Antibody variants against a phosphotyrosine protein phosphatase I domain-containing protein

The target is a phosphotyrosine protein phosphatase I domain-containing protein: MNVLFVCSRNQWRSPTAEQVFRRYSTLAVRSAGTSRNARKSVSHDLLQWADVICVMEHKHKNRLMAEYRRIIENKPLYVLDIPDDYRYMDPALVQLLEELVPEKLGITG

The starting antibody Fv, numbered sequentially along each chain, is: VH: QVQLVQSGAEVKKPGASVKVSCKASGYTFTRGFMHWVRQAPGQGLEWMGYIFPRLGITKYNEKFRGKATMTSDTSASTAYMELSSLRSDDTAVYYCARITSFGVGMDYWGQGTTVTVSS VL: DIVMTQSPSTLSASVGDRVTITCKASQDVDNNLAWYQQKPGKAPKLLISDATSLQSGVPSRFSGSGSGTEFTLTISSLQPDDFATYFCQQSSGDTYTFGQGTKLEIK

Co-folded model of the target and the binder:
Amino acid sequence: MNVLFVCSRNQWRSPTAEQVFRRYSTLAVRSAGTSRNARKSVSHDLLQWADVICVMEHKHKNRLMAEYRRIIENKPLYVLDIPDDYRYMDPALVQLLEELVPEKLGITG
Amino acid sequence: QVQLVQSGAEVKKPGASVKVSCKASGYTFTRGFMHWVRQAPGQGLEWMGYIFPRLGITKYNEKFRGKATMTSDTSASTAYMELSSLRSDDTAVYYCARITSFGVGMDYWGQGTTVTVSS
Amino acid sequence: DIVMTQSPSTLSASVGDRVTITCKASQDVDNNLAWYQQKPGKAPKLLISDATSLQSGVPSRFSGSGSGTEFTLTISSLQPDDFATYFCQQSSGDTYTFGQGTKLEIK
């Protein structure tokens, strides 16, 4: 199942999610940012690839809907409500992701 | 105790279709991935695709795109795989198998359904 | 697509022998590899997950090793019940590819 994790710059939160969920053999994971200055910016092809989209905040959902509505309006999209308070692989962020993402997706971990 | 029980053997003519069922018990059907695996006579195992019943998400091996259709009925804890436009080289045993644990591997398998396509 | 290649295709061995079956991936699959045993007329049985993790109820004479692109299934002392066909399988989350199989026959 193709899961795309999205934050603003793709530096900390969404790359952490990508790394954490890479170990799940049932998931193929990628990450991106909504900013044009992101390490990896969201694109038409990346959104088409995704079966499920997990965004860190409501502002990310709003940006995706504003620019890419046709691609994503019929895809499952979850807002994790994870604030921009974490660096890459912060143990608190890892724990929060491991609690939220499997529950949102309905997978057994 | 996890159990996957498949529908019985089928004999079909070329051009027909077949729908194989896989009824799951002993686990939460919507929290697992249901895979389909083909084995032609005397041949190896070939992954066909899966369904994730919770979200209705399917993934197909490209070889079977347009040939196989995977669906589920979550109220019946049952997965289905339909083959269209059957040919003699579709003769095989078809297995359902689940993945719901951490790690890699299909830990529980159905007994298999033999589909024979002959004129 | 990831191609999984097993060697040998057929292996003849005697009870008590140590046997080794190799599986090569066309690209890095990390530790996302499983090993299965299949006897005629039966569904495959999962032996090893995550390249090295032995499934509950599988005898300790079975072991798996490797990561990345090369993996090995070892049976330390072959028993009569072990004559079967063995498959490796990779999982990348979007594809699930089996090796072509290794038939282990009595010598």

All structures and binding outcomes here are predicted by computation, and none is measured.

1. Heavy-chain I57 rests against target M1 and D51. What does a swap of I to Y at position 57 do? Predicted affinity is far lower, so the starting antibody remains the parent sequence. No reliable complex is predicted, perhaps because a long aromatic side chain cannot fit where isoleucine sits.

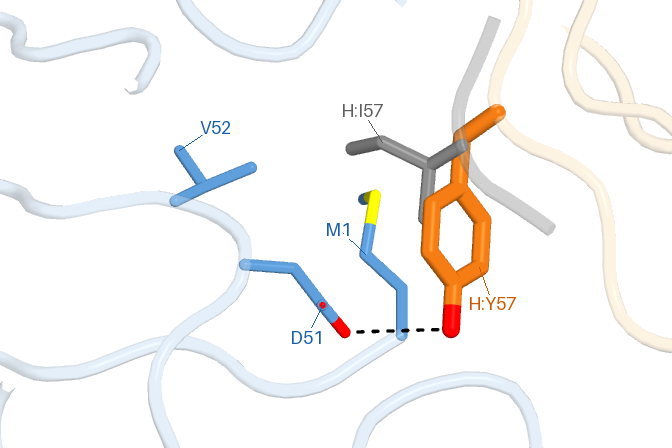
Heavy-chain I to Y at position 57, with the old side chain gray, the new one orange, and target M1, D51 and V52 blue. Here and below, any dashes link polar atoms that lie close in one sampled model; the text follows the consensus of the predictions, so the two can differ.

2. Heavy-chain F52 lies against target M1 and I107, while light-chain G93 makes backbone hydrogen bonds with target M1 and S25. What follows from heavy-chain F to W at position 52 plus light-chain G to T at position 93? The variant has much lower predicted affinity and no dependable placement. Either larger residue could crowd the interface.

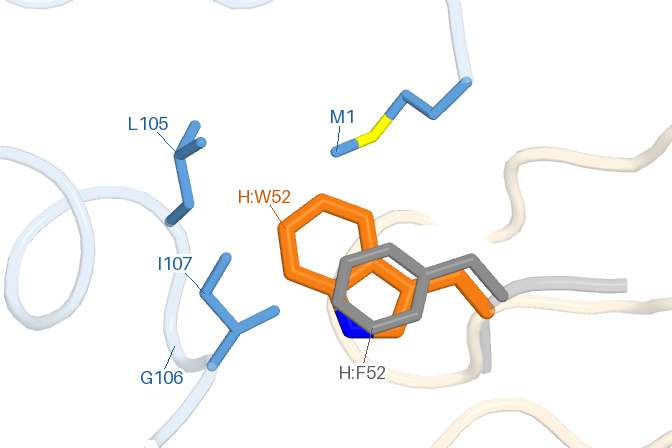
Heavy-chain F to W at position 52, beside target M1 and I107.

3. Heavy-chain L55 only grazes target M1, V52, P76, Y78 and L105. Does L to V at position 55 matter? It does: predicted affinity is far lower, and the binding geometry becomes uncertain. Such light contacts do not readily explain the loss, though leucine's reach may help cover this hydrophobic patch.

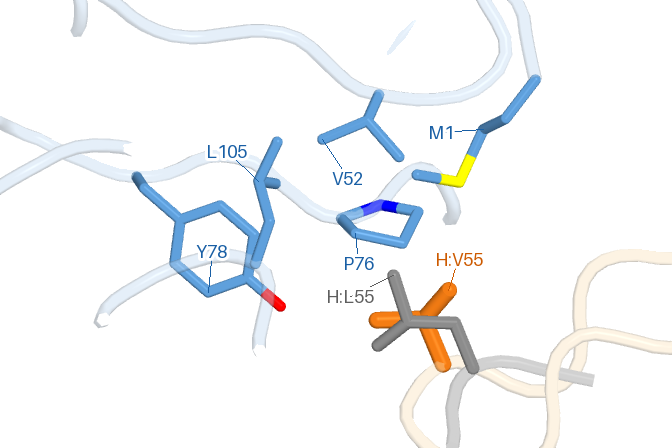
Heavy-chain L to V at position 55, near target M1, V52, P76, Y78 and L105.

4. In the heavy chain, F52 contacts target M1 and I107, and I99 contacts target T26. How does F to R at position 52 fare alongside I to L at position 99? Predicted affinity is sharply lower, with no trustworthy pose. A charge among nonpolar neighbours is a plausible cause, but the leucine may also contribute.

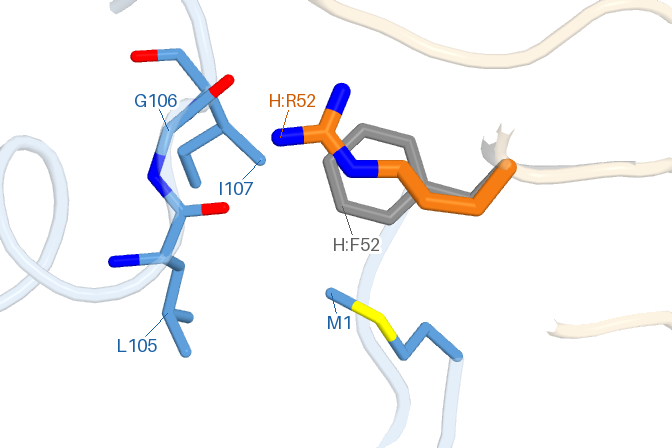
Heavy-chain F to R at position 52, overlaid on the parent's pose near target M1 and I107.

5. What if heavy-chain F52, against target M1 and I107, gains only a hydroxyl through F to Y at position 52? Even this leaves predicted affinity far lower and the new contacts unresolved. The site may have neither room nor a partner for the hydroxyl.

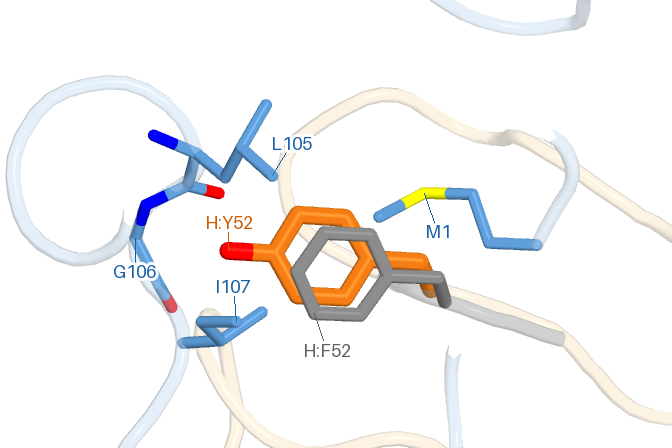
Heavy-chain F to Y at position 52, overlaid on the parent's pose near target M1 and I107.

6. Can heavy-chain F to I at position 52 supply the same packing on target M1 and I107? Apparently not, since predicted affinity is much lower and no clear complex emerges. Taken together, the swaps here suggest that phenylalanine's size and flat shape matter along with its hydrophobicity.

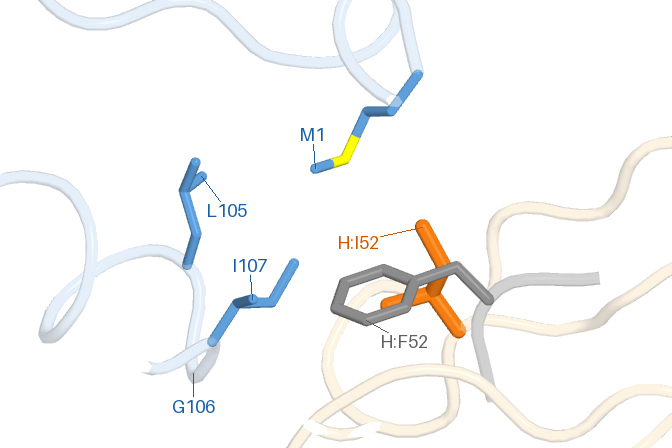
Heavy-chain F to I at position 52, beside target M1 and I107.

7. Heavy-chain S101 brushes target T108. What comes of S to T at position 101? Predicted affinity is about the same, and the parent sequence keeps serine. The threonine hydrogen-bonds through its backbone to target T26, bonds to the backbone of target I107 and packs against that residue. Why these contacts bring no gain is unclear.

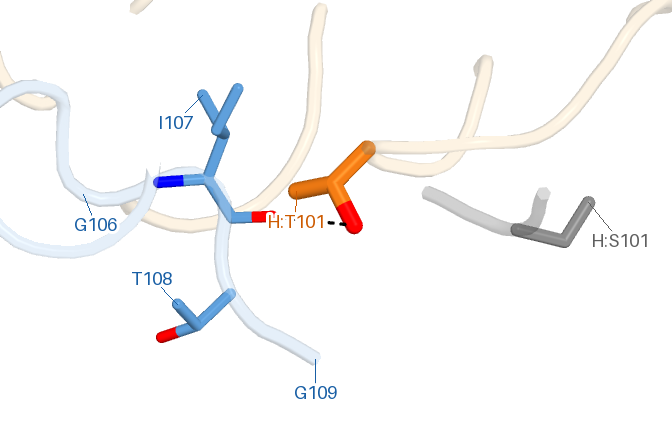
Heavy-chain S to T at position 101, with the parent overlaid on the variant's pose near target I107 and T108.

8. Heavy-chain F33 nestles against target M1, T26 and I107. What is the effect of F to L at position 33? The result is far lower predicted affinity, without a reliable pose. Leucine probably cannot span the surface that the ring covers.

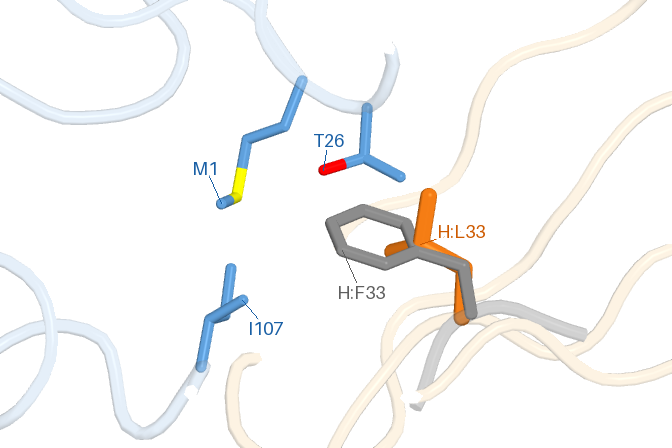
Heavy-chain F to L at position 33, among target M1, T26 and I107.

9. Heavy-chain F33 meets target M1, T26 and I107, and light-chain G93 bonds to the backbone of target M1 and S25. What about heavy-chain F to V at position 33 with light-chain G to H at position 93? Predicted affinity is much lower, and the antibody cannot be placed with confidence. Valine may leave a gap, histidine may obstruct a close backbone approach, or both.

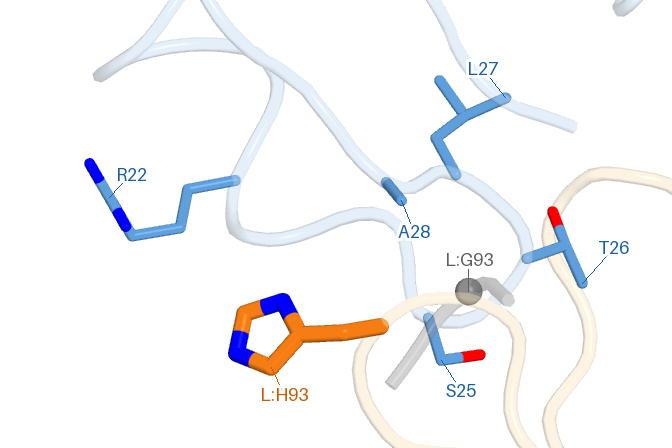
Light-chain G to H at position 93, near target S25, T26 and L27.

10. Light-chain S91 lightly touches target S25. What happens when light-chain S to G at position 91 joins heavy-chain F to L at position 33, replacing the ring on target M1, T26 and I107? This pair gives far lower predicted affinity and no settled arrangement. The leucine swap does that alone, so glycine's own effect is unknown.

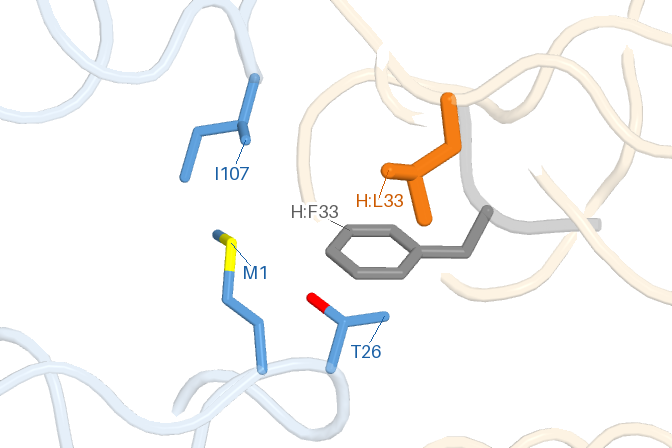
Heavy-chain F to L at position 33, with target M1, T26 and I107.

11. Light-chain Y96 hydrogen-bonds to the backbone of target S25. How does Y to F at position 96 compare? Predicted affinity is essentially unchanged, and the parent sequence stays. Phenylalanine only skims target S25 and T26, and the salt bridge from heavy-chain K59 to target D51 also disappears, suggesting that neither polar link is essential.

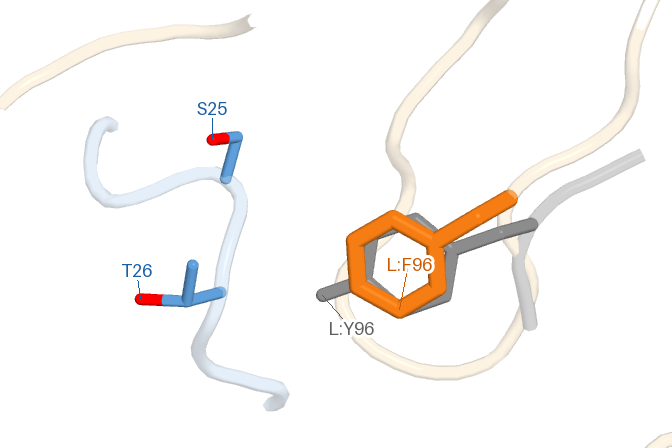
Light-chain Y to F at position 96, beside target S25 and T26.

12. Heavy-chain Y50 hydrogen-bonds to the backbone of target M1. Where does Y to L at position 50 lead? It leads to much lower predicted affinity and an uncertain complex. Leucine lacks both the hydroxyl and the ring that positions it, and either loss could be responsible.

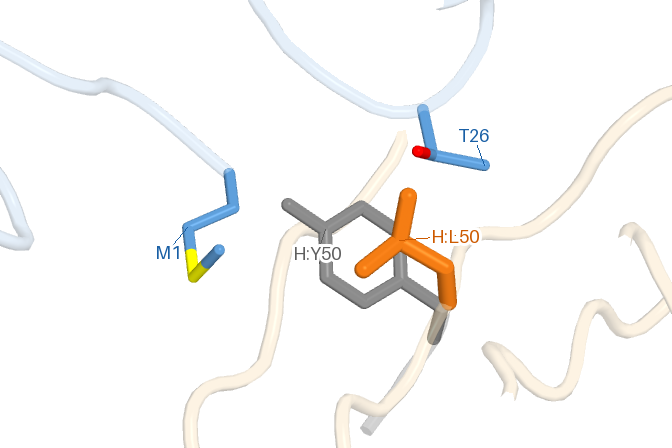
Heavy-chain Y to L at position 50, beside target M1 and T26.

13. Light-chain D94 makes only glancing contact with target N2 and A28. What does D to E at position 94 change? Predicted affinity is higher, and this variant becomes the parent sequence. The glutamate packs against target N2 and hydrogen-bonds to target W49. Its extra methylene likely brings the same charged group within bonding range.

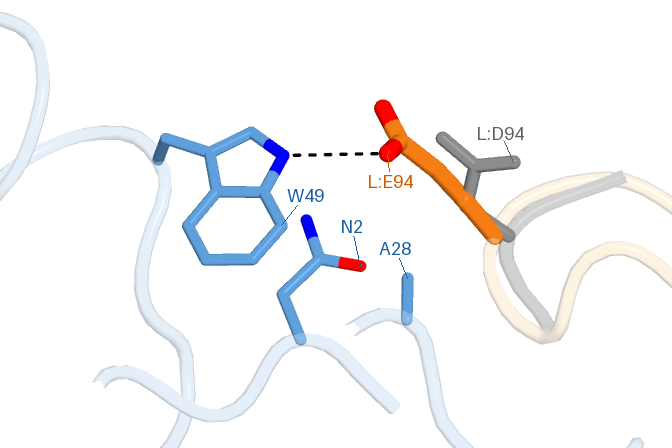
Light-chain D to E at position 94, near target N2, A28 and W49.

14. Heavy-chain G103 hydrogen-bonds through its backbone to target S25, against which light-chain N32 also rests. How do heavy-chain G to I at position 103 and light-chain N to R at position 32 fare together? With higher predicted affinity, both enter the parent sequence. Isoleucine keeps the backbone bond, while arginine bonds to the backbone of target R22, Y24 and L27. Both the arginine and heavy-chain V104 now pack against target S25. Arginine's long reach and hydrogen-bond donors plausibly suit exposed carbonyls, but neither swap is tested alone.

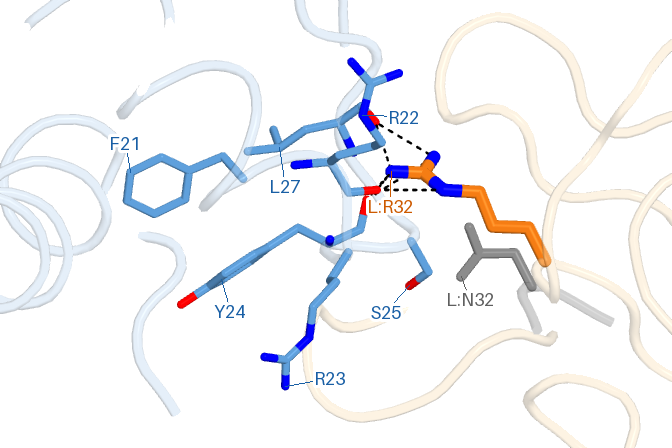
Light-chain N to R at position 32, near target R22, Y24, S25 and L27.

15. Heavy-chain G32 has no consistent contact with the target. Does G to D at position 32 make a difference? Yes, predicted affinity is higher, and the swap is carried forward. Aspartate hydrogen-bonds to target T108, which loses its packing with heavy-chain R31. The new polar bond seems to outweigh that loss.

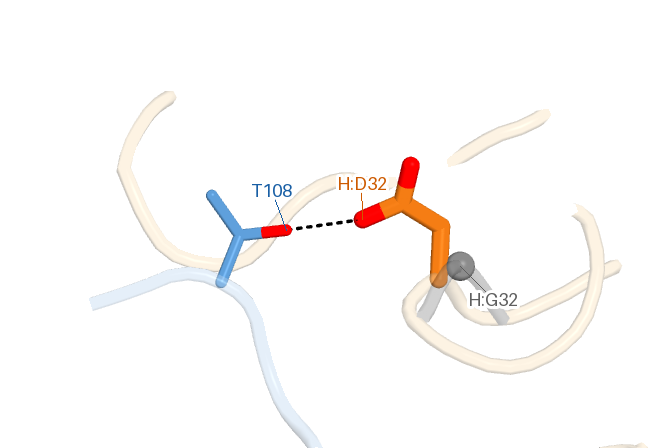
Heavy-chain G to D at position 32, beside target T108.

16. The backbone of heavy-chain I103 bonds to target S25, which light-chain S91 just brushes. What results from heavy-chain I to R at position 103 plus light-chain S to R at position 91? Predicted affinity is lower, so neither is kept. The backbone bond persists, light-chain R91 bonds to target S25, and heavy-chain S101 gains packing on target I107. However, heavy-chain F102 loses its packing on target T108, and light-chain E94 loses its bond to target N2. Added bulk and positive charge may shift the surrounding loops.

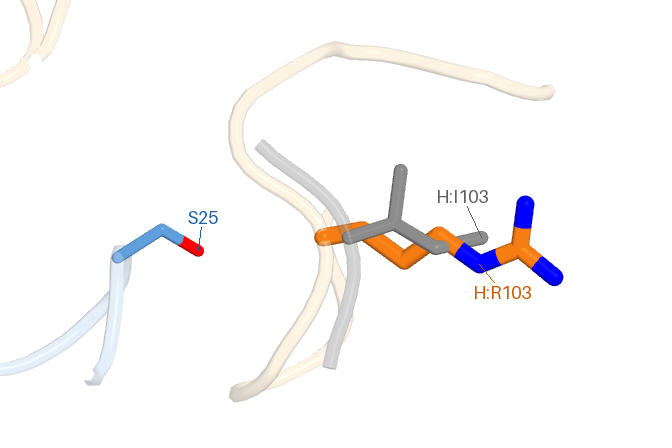
Heavy-chain I to R at position 103, beside target S25.

17. In the light chain, R32 bonds to the backbone of target R22, Y24 and L27, and G93 to that of target M1. What do R to W at position 32 and G to D at position 93 do together? They give lower predicted affinity, and the parent sequence stands. Tryptophan lies against target R23 and S25 without arginine's bonds, and aspartate finds no steady partner. Light-chain E94 trades target N2 and W49 for a bond to the backbone of target M1, while heavy-chain S101 gains packing on target I107. The new contacts probably fail to replace the lost hydrogen bonds, though the swaps cannot be judged separately.

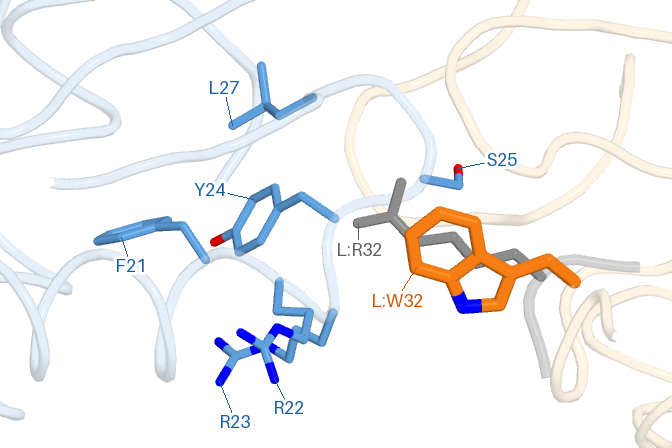
Light-chain R to W at position 32, near target R22, R23, Y24, S25 and L27.

The best design overall is variant 15, with far higher predicted affinity than the start and a confidently modelled interface. It carries heavy-chain D32 and I103 and light-chain R32 and E94: VH: QVQLVQSGAEVKKPGASVKVSCKASGYTFTRDFMHWVRQAPGQGLEWMGYIFPRLGITKYNEKFRGKATMTSDTSASTAYMELSSLRSDDTAVYYCARITSFIVGMDYWGQGTTVTVSS VL: DIVMTQSPSTLSASVGDRVTITCKASQDVDNRLAWYQQKPGKAPKLLISDATSLQSGVPSRFSGSGSGTEFTLTISSLQPDDFATYFCQQSSGETYTFGQGTKLEIK

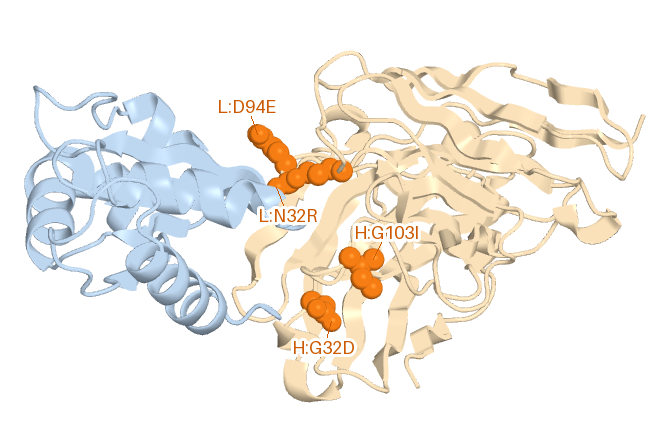
The whole final complex, with the target pale blue, the antibody pale orange and side chains that differ from the start as orange spheres.

The predictions favor a closely fitted hydrophobic core around target M1, T26 and I107. That means phenylalanine at heavy-chain positions 33 and 52, tyrosine at 50 to reach the backbone of target M1, leucine at 55 and isoleucine at 57. Even conservative swaps in this group give much lower predicted affinity.

Around the core, they favor polar side chains that reach a partner: light-chain E94 for target N2 and W49, and heavy-chain D32 for target T108. Light-chain R32, which meets the backbone of target R22, Y24 and L27, is favored in combination with heavy-chain I103. Threonine at heavy-chain position 101 and phenylalanine at light-chain position 96 are tolerated.

The predictions argue against reshaping the core or adding arginines together at heavy-chain position 103 and light-chain position 91. Glycine also looks safest at light-chain position 93, although every replacement there comes with another swap.